A tyrosine on a helix of Phage gp6-like head-tail connector protein, from bacteria, offers a binder both an aromatic ring for packing and a hydroxyl for hydrogen bonding. The binder here is a nanobody. All structures and binding effects described are computed, and none is measured.

Target sequence: MAITLDEMKKYLRVDFTDDDALIEKLMSEAKNRCLDILRIEADKKATLDTSSISNFDMALMYCVAYTYEHREDCDYKSLNLTLRALLYADREARF

Starting nanobody: QVQLQESGGGLVQAGGSLRLSCAASGNTSSIDLMGWYRQAPGKEREFVAAITKRGLLLYADSVKGRFTISRDNAKNTVYLQMNSLKPEDTAVYYCASLSNGYWGQGTQVTVSS

Computed backbone of the complex, before any changes:
């Protein structure tokens, strides 16, 4: 995972430590969600080099930001549509 | 039930600037991430930039430092300021509401050498 906790906190505009454990959990969940959308097999997730995946860091950053902001009212359908659009830019949008 | 209307495209010489606008209408309460994609002839559509309702920004590496996305939530409008334009920026630019999958019709940007 290329994004560190400190980089994620800077993106989220969080300058306190009370939520560090929560943010780390959301980062792990976001990675798994993005990999599931990409249909990466479970036994390959831990060793996959995501640097070759277009927009992966941006999708992860968005996912963490969304779930951090919407802990109680997350719309997972909208979240997954957004992540799919970011992760599959070359396969997105039919007119 | 969301309509997206792009404007601001056109012909510009290399090094020039354009500002694209995308106005959303209809059921806009569900809109969060809005942004821009582009597609050049014979190429796959690619992500350009996006902005969340609260103002968090996303940029493709190819446009960082040259393009700026901004948003006016009161007008439900997203803007893309494109500076230092290059011929490779030539494409149809599509506005998108990514959280609910709506897309505009596209606006042509042509950068002449």
């Amino acid at each position: 995972m290329a994004i560190t906790l400190d980089e994620m906190k800077k993106y989220l505009r969080v300058d306190f430590t009370d939520d560090d454990a929560l943010i780390e959990k959301l980062m792990s969940e976001a990675k798994n969600r993005c990999l599931d959308i990409l249909r990466i097999e479970a036994d390959k997730k831990a060793t996959l080099d995501t640097s070759s995946i277009s927009n992966f860091d941006m999708a992860l950053m968005y996912c963490v930001a969304y779930t951090y902001e919407h802990r109680e009212d997350c719309d997972y359908k909208s979240l997954n549509l957004t992540l799919r659009a970011l992760l599959y830019a070359d396969r997105e949008a039919r007119f | 039930q969301v309509q997206l209307q792009e404007s601001g495209g056109g012909l510009v010489q290399a090094g020039g600037s354009l500002r694209l606008s995308c106005a959303a209408s209809g059921n806009t309460s569900s809109i969060d991430l809005m942004g821009w994609y582009r597609q050049a002839p014979g190429k796959e559509r690619e992500f350009v930039a996006a902005i969340t309702k609260r103002g968090l920004l996303l940029y493709a590496d190819s446009v960082k430092g040259r393009f700026t996305i901004s948003r006016d939530n009161a007008k439900n409008t997203v803007y893309l300021q494109m500076n230092s334009l290059k011929p490779e920026d030539t494409a149809v630019y599509y506005c998108a509401s990514l959280s609910n999958g709506y897309w505009g019709q596209g606006t042509q940007v042509t950068v002449s050498s």

Numbering is sequential along each chain, not an antibody scheme, and residues are the nanobody's unless assigned to the target. Initially the tyrosine, target Tyr62, hydrogen bonds to Asp32 in CDR1. CDR2 lies against target Tyr11, Met58, Tyr62 and Glu69, while CDR3 reaches target Ser78 and Ala85.

## Position 52

Mutating threonine 52 to serine improves predicted binding, and the mutant becomes the running best. Threonine in this CDR2 position rests against target Tyr62, which the smaller serine only grazes. Hydrogen bonds from Arg54 and the Ser99 backbone also disappear, so the contacts do not explain the gain.

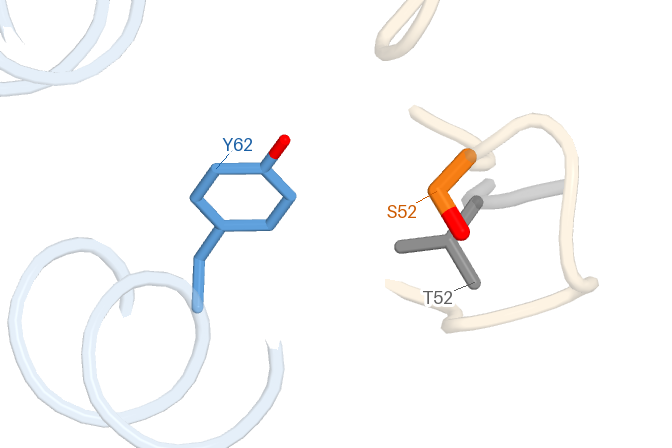
Threonine 52 to serine beside target Tyr62, with the old side chain gray, the new one orange and target residues blue. Throughout, dashed lines are the polar contacts of just the one model drawn; only those that persist from model to model count as bonds in the text.

## Position 54

With arginine 54 changed to leucine, predicted affinity is lower. Both side chains extend from CDR2 to lie against target Glu69, but leucine has no positive charge and probably suits this acidic neighbor less well.

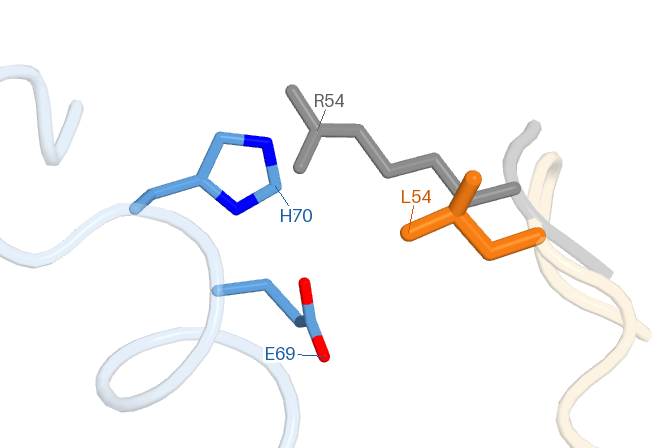
Arginine 54 to leucine, with target Glu69 and His70.

## Position 32

Changing aspartate 32 to isoleucine makes the nanobody far less likely to bind, by the model. No reliable pose emerges. The isoleucine side chain cannot hydrogen bond to target Tyr62, suggesting that this bond helps anchor CDR1.

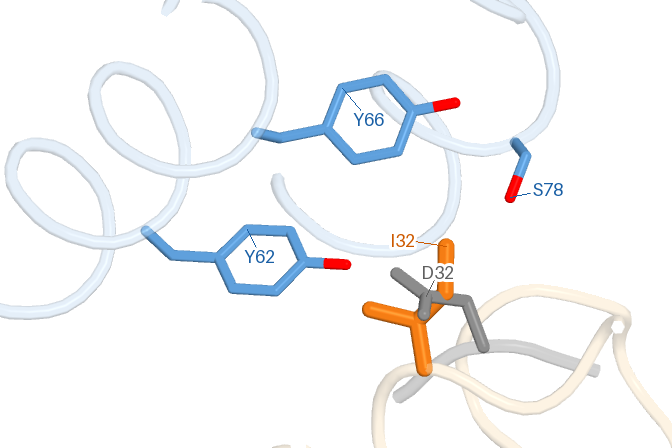
Aspartate 32 to isoleucine, with target Tyr62, Tyr66 and Ser78.

## Positions 58 and 99

The mutant combining leucine 58 to phenylalanine with serine 99 to arginine is predicted to bind more weakly. In CDR2, phenylalanine retains target Met58 and Leu86 and adds target Asn55 and Ala59. In CDR3, where serine made only glancing contact, arginine hydrogen bonds to target Tyr66. However, the pose moves and Leu98 leaves target Thr82 and Ala85, which may outweigh these additions.

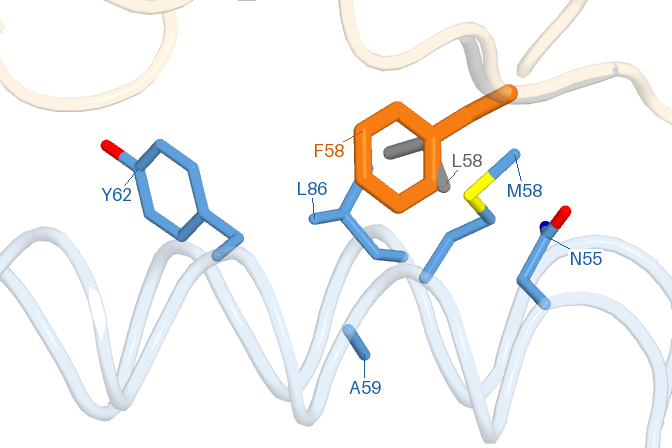
Leucine 58 to phenylalanine near target Asn55, Met58, Ala59 and Leu86, with the old binder superimposed on the new pose.

## Positions 33 and 52

Together, leucine 33 to lysine and serine 52 to isoleucine greatly reduce predicted binding. The nanobody can no longer be placed with confidence. Leu33 in CDR1 had nestled against target Tyr62 and Thr82, so a buried charge or crowding by isoleucine near that tyrosine could be responsible.

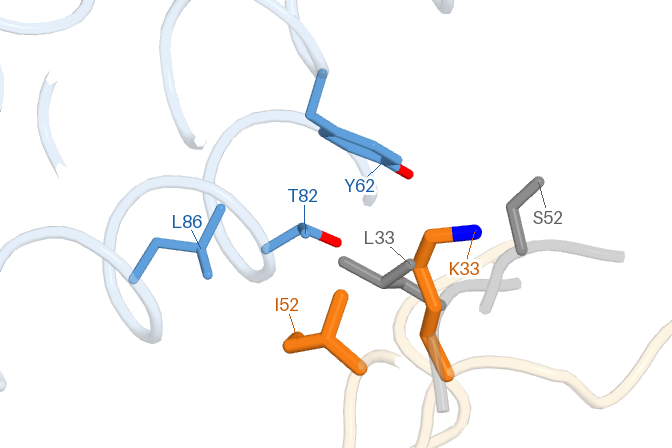
Leucine 33 to lysine and serine 52 to isoleucine, with target Tyr62, Thr82 and Leu86.

## Positions 32 and 98

Pairing aspartate 32 to arginine with leucine 98 to tyrosine is expected to give a much weaker binder. Its placement is uncertain. The mutations remove both the aspartate partner of target Tyr62 and the leucine covering target Thr82, Ala85 and Leu86, and either loss could matter.

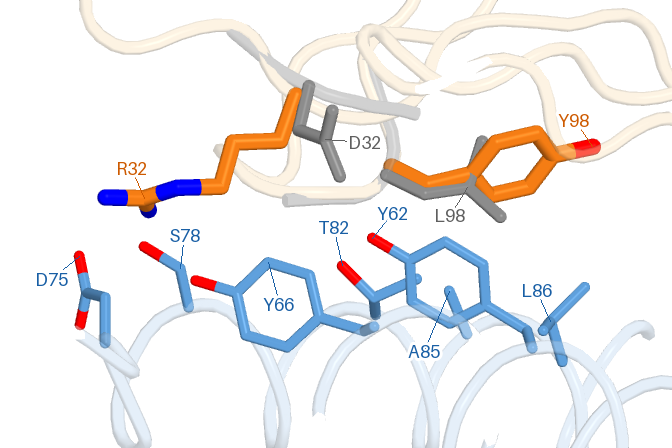
Aspartate 32 to arginine and leucine 98 to tyrosine, superimposed on the earlier pose near target Tyr62, Thr82, Ala85 and Leu86.

## Valine at 99

Mutating serine 99 to valine sharply lowers predicted affinity, leaving no dependable pose. Serine only brushes target Ser78, Leu81 and Thr82, so its contacts explain little. A branched, nonpolar side chain may disturb the CDR3 loop.

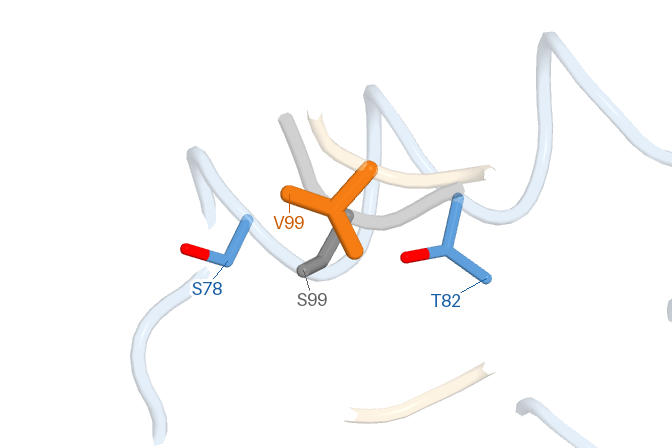
Serine 99 to valine, with target Ser78 and Thr82.

## Asparagine at 99

Changing serine 99 to asparagine leaves predicted binding essentially unchanged. Asparagine forms a hydrogen bond with target Ser78, yet brings no evident advantage. A modest polar side chain seems tolerated, and the running best keeps serine.

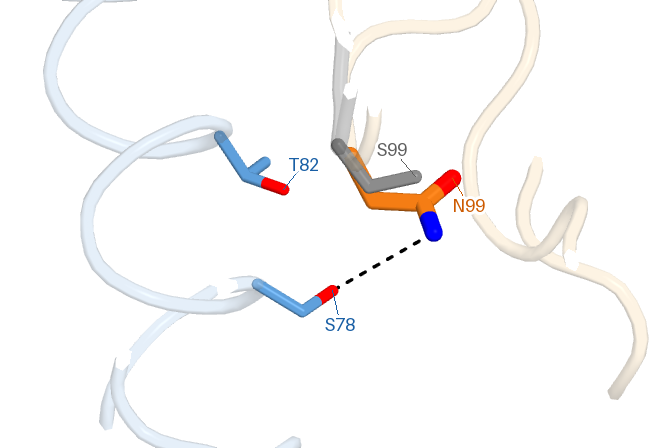
Serine 99 to asparagine, with target Ser78 and Thr82.

## Positions 54 and 59

The mutant carrying arginine 54 to lysine and tyrosine 59 to arginine is predicted to bind more tightly, and both CDR2 mutations are carried forward. Lysine turns simple packing against target Glu69 into a salt bridge, and Leu58 gains contact with target Tyr62. Residue 59 skims target Met58 before and after. The salt bridge is a plausible cause, although neither mutation is tested alone.

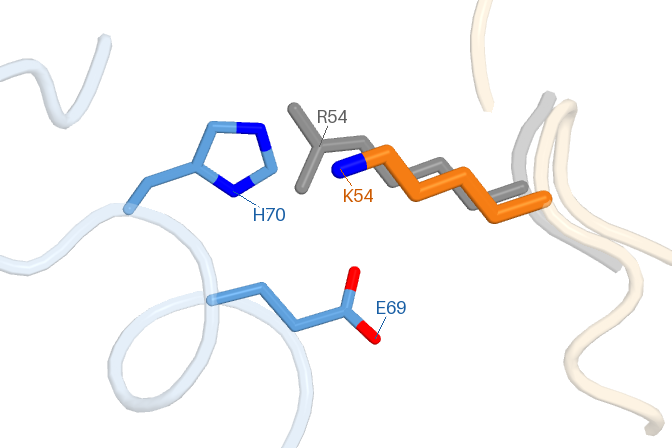
Arginine 54 to lysine, with target Glu69 and His70.

## Tryptophan at 98

With leucine 98 changed to tryptophan, predicted affinity is far lower. Tryptophan keeps the contacts with target Thr82 and Ala85 but loses target Leu86, and the Lys54 salt bridge breaks. The bulky ring may unseat the nanobody beyond CDR3 itself.

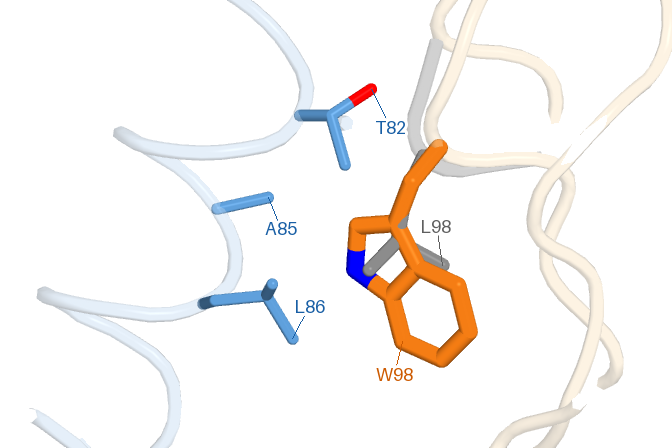
Leucine 98 to tryptophan, with target Thr82, Ala85 and Leu86.

## Positions 32 and 57

Aspartate 32 to arginine, combined with leucine 57 to phenylalanine, makes binding much less likely, by the model. No trustworthy pose remains. Leu57 in CDR2 had bonded to target Tyr11 through its backbone, which phenylalanine could in principle preserve. Losing the aspartate beside target Tyr62 is therefore the likelier cause, though the effects are not separated.

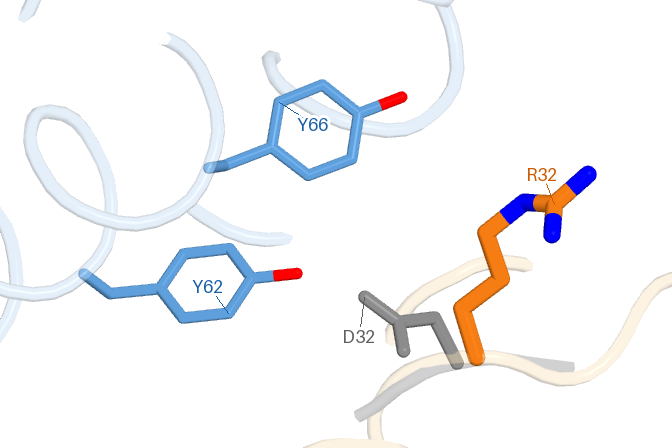
Aspartate 32 to arginine, superimposed on the earlier pose near target Tyr62 and Tyr66.

## Proline at 57

Mutating leucine 57 to proline is expected to give a stronger binder, which becomes the running best. The backbone hydrogen bond to target Tyr11 persists. Target Arg13 now bonds to the Gly55 backbone and packs against Leu56, while Asp32 settles against target Tyr62. Although Leu56 and Leu58 give up some other packing, proline's restricted backbone may hold CDR2 in a favorable shape.

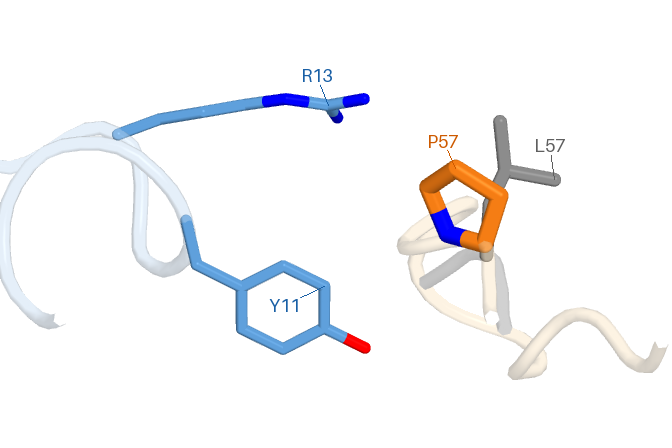
Leucine 57 to proline, with target Tyr11 and Arg13.

## Lysine at 57

Changing proline 57 to lysine reduces predicted binding. The backbone bond to target Tyr11 survives, but Gly55 and Leu56 release target Arg13, and Asp32 loses its packing against target Tyr62. This reversal supports the inference that proline acts through loop shape.

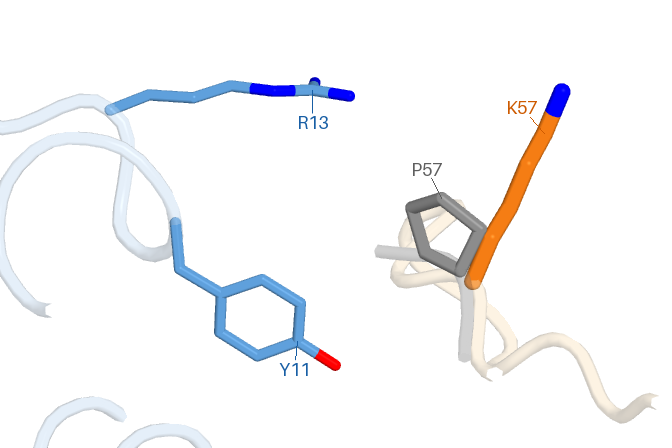
Proline 57 to lysine, with target Tyr11 and Arg13.

## Glutamine at 98

The leucine 98 to glutamine mutant is predicted to bind more weakly. Glutamine hydrogen bonds to target Ser78 but abandons target Thr82, Ala85 and Leu86, and the Ser99 backbone loses its bond to target Thr82. The polar contact apparently cannot replace packing on this largely nonpolar patch.

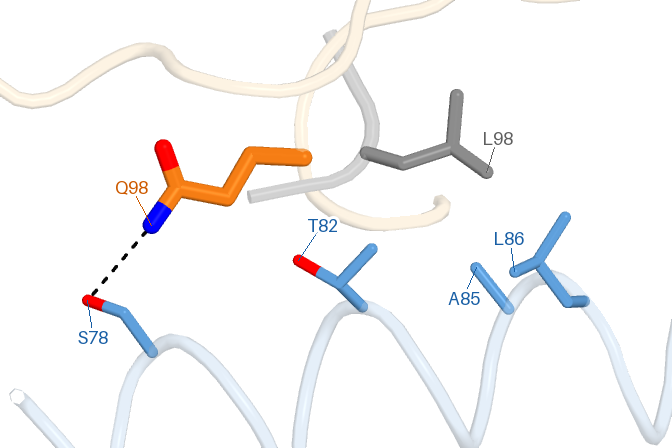
Leucine 98 to glutamine, with target Ser78, Thr82, Ala85 and Leu86.

## Phenylalanine at 58

On its own, leucine 58 to phenylalanine greatly lowers predicted affinity. Leucine fits against target Tyr11, Met58 and Met61, whereas the ring exchanges target Met61 for Tyr62. Gly55 and Leu56 also lose target Arg13, suggesting that the added bulk displaces CDR2.

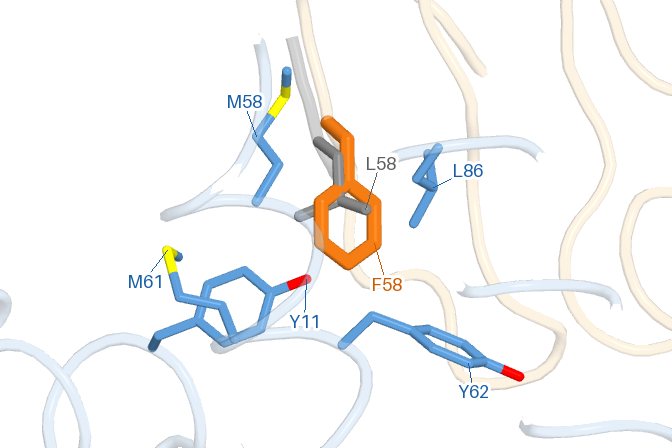
Leucine 58 to phenylalanine, with target Tyr11, Met58, Met61 and Tyr62.

## Positions 58 and 101

Combining leucine 58 to valine with glycine 101 to leucine is expected to yield a far weaker binder. The shorter valine retains target Met58 but loses target Tyr11 and Met61. In CDR3, the new leucine grazes target Leu81 and Ala85, where glycine made no lasting contact. Lost packing, lost glycine flexibility or both may be responsible.

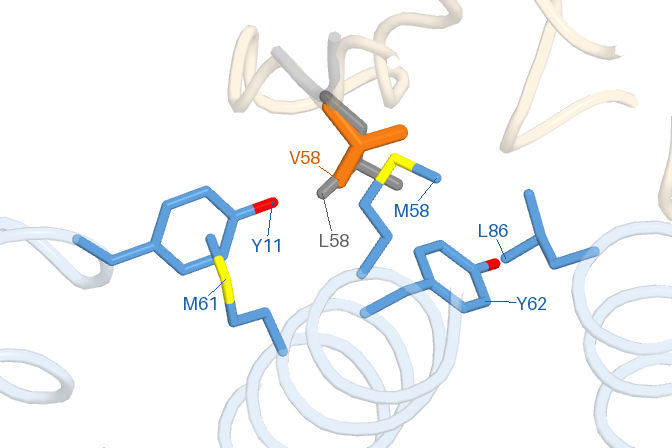
Leucine 58 to valine, with target Tyr11, Met58 and Met61.

## Arginine at 58

With leucine 58 changed to arginine, the nanobody is far less likely to bind, by the model. It finds no convincing pose, probably because the hydrophobic surface of target Tyr11, Met58 and Met61 accommodates a long, charged side chain poorly.

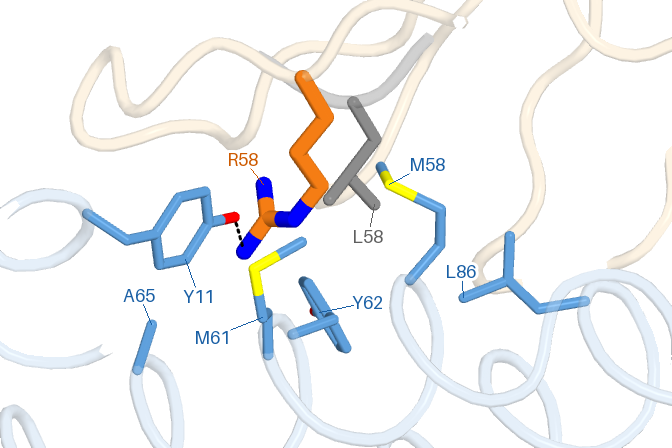
Leucine 58 to arginine, with target Tyr11, Met58 and Met61.

## Positions 54 and 57

Lysine 54 to asparagine, together with proline 57 to threonine, reduces predicted binding. The salt bridge to target Glu69 becomes a hydrogen bond. Threonine keeps the backbone bond to target Tyr11, but the target Arg13 contacts and the packing of Asp32 against target Tyr62 vanish. Either mutation could contribute.

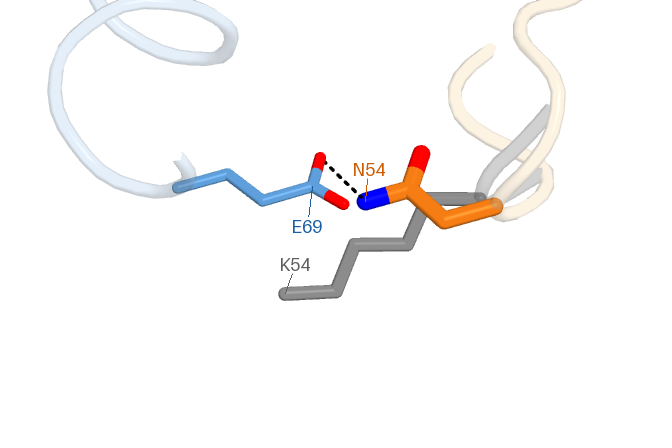
Lysine 54 to asparagine, with target Glu69.

## What the target favors

The overall best design carries threonine 52 to serine, arginine 54 to lysine, leucine 57 to proline and tyrosine 59 to arginine. It is predicted to bind far more tightly than the starting nanobody, with a confidently modelled interface.

Final nanobody: QVQLQESGGGLVQAGGSLRLSCAASGNTSSIDLMGWYRQAPGKEREFVAAISKKGLPLRADSVKGRFTISRDNAKNTVYLQMNSLKPEDTAVYYCASLSNGYWGQGTQVTVSS

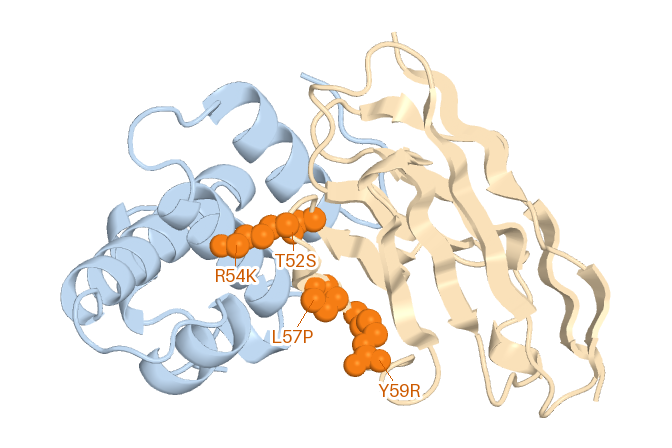
The final complex, with the target pale blue, the nanobody pale orange and side chains that differ from the start as orange spheres.

The predictions favor aspartate at 32 to hydrogen bond with target Tyr62, with Leu33 packed alongside. They favor leucine at 58 against target Tyr11, Met58 and Met61, and at 98 against target Thr82, Ala85 and Leu86. In CDR2 they prefer a small serine at 52, a positive charge at 54 facing target Glu69, and proline at 57, which appears to present the loop to target Arg13. Lys54 and Arg59 are supported only as a pair.

At 99, the predictions accept serine or asparagine but disfavor valine. They also argue against replacing Asp32 or putting aromatic or polar side chains at 58 or 98, even when these offer new contacts.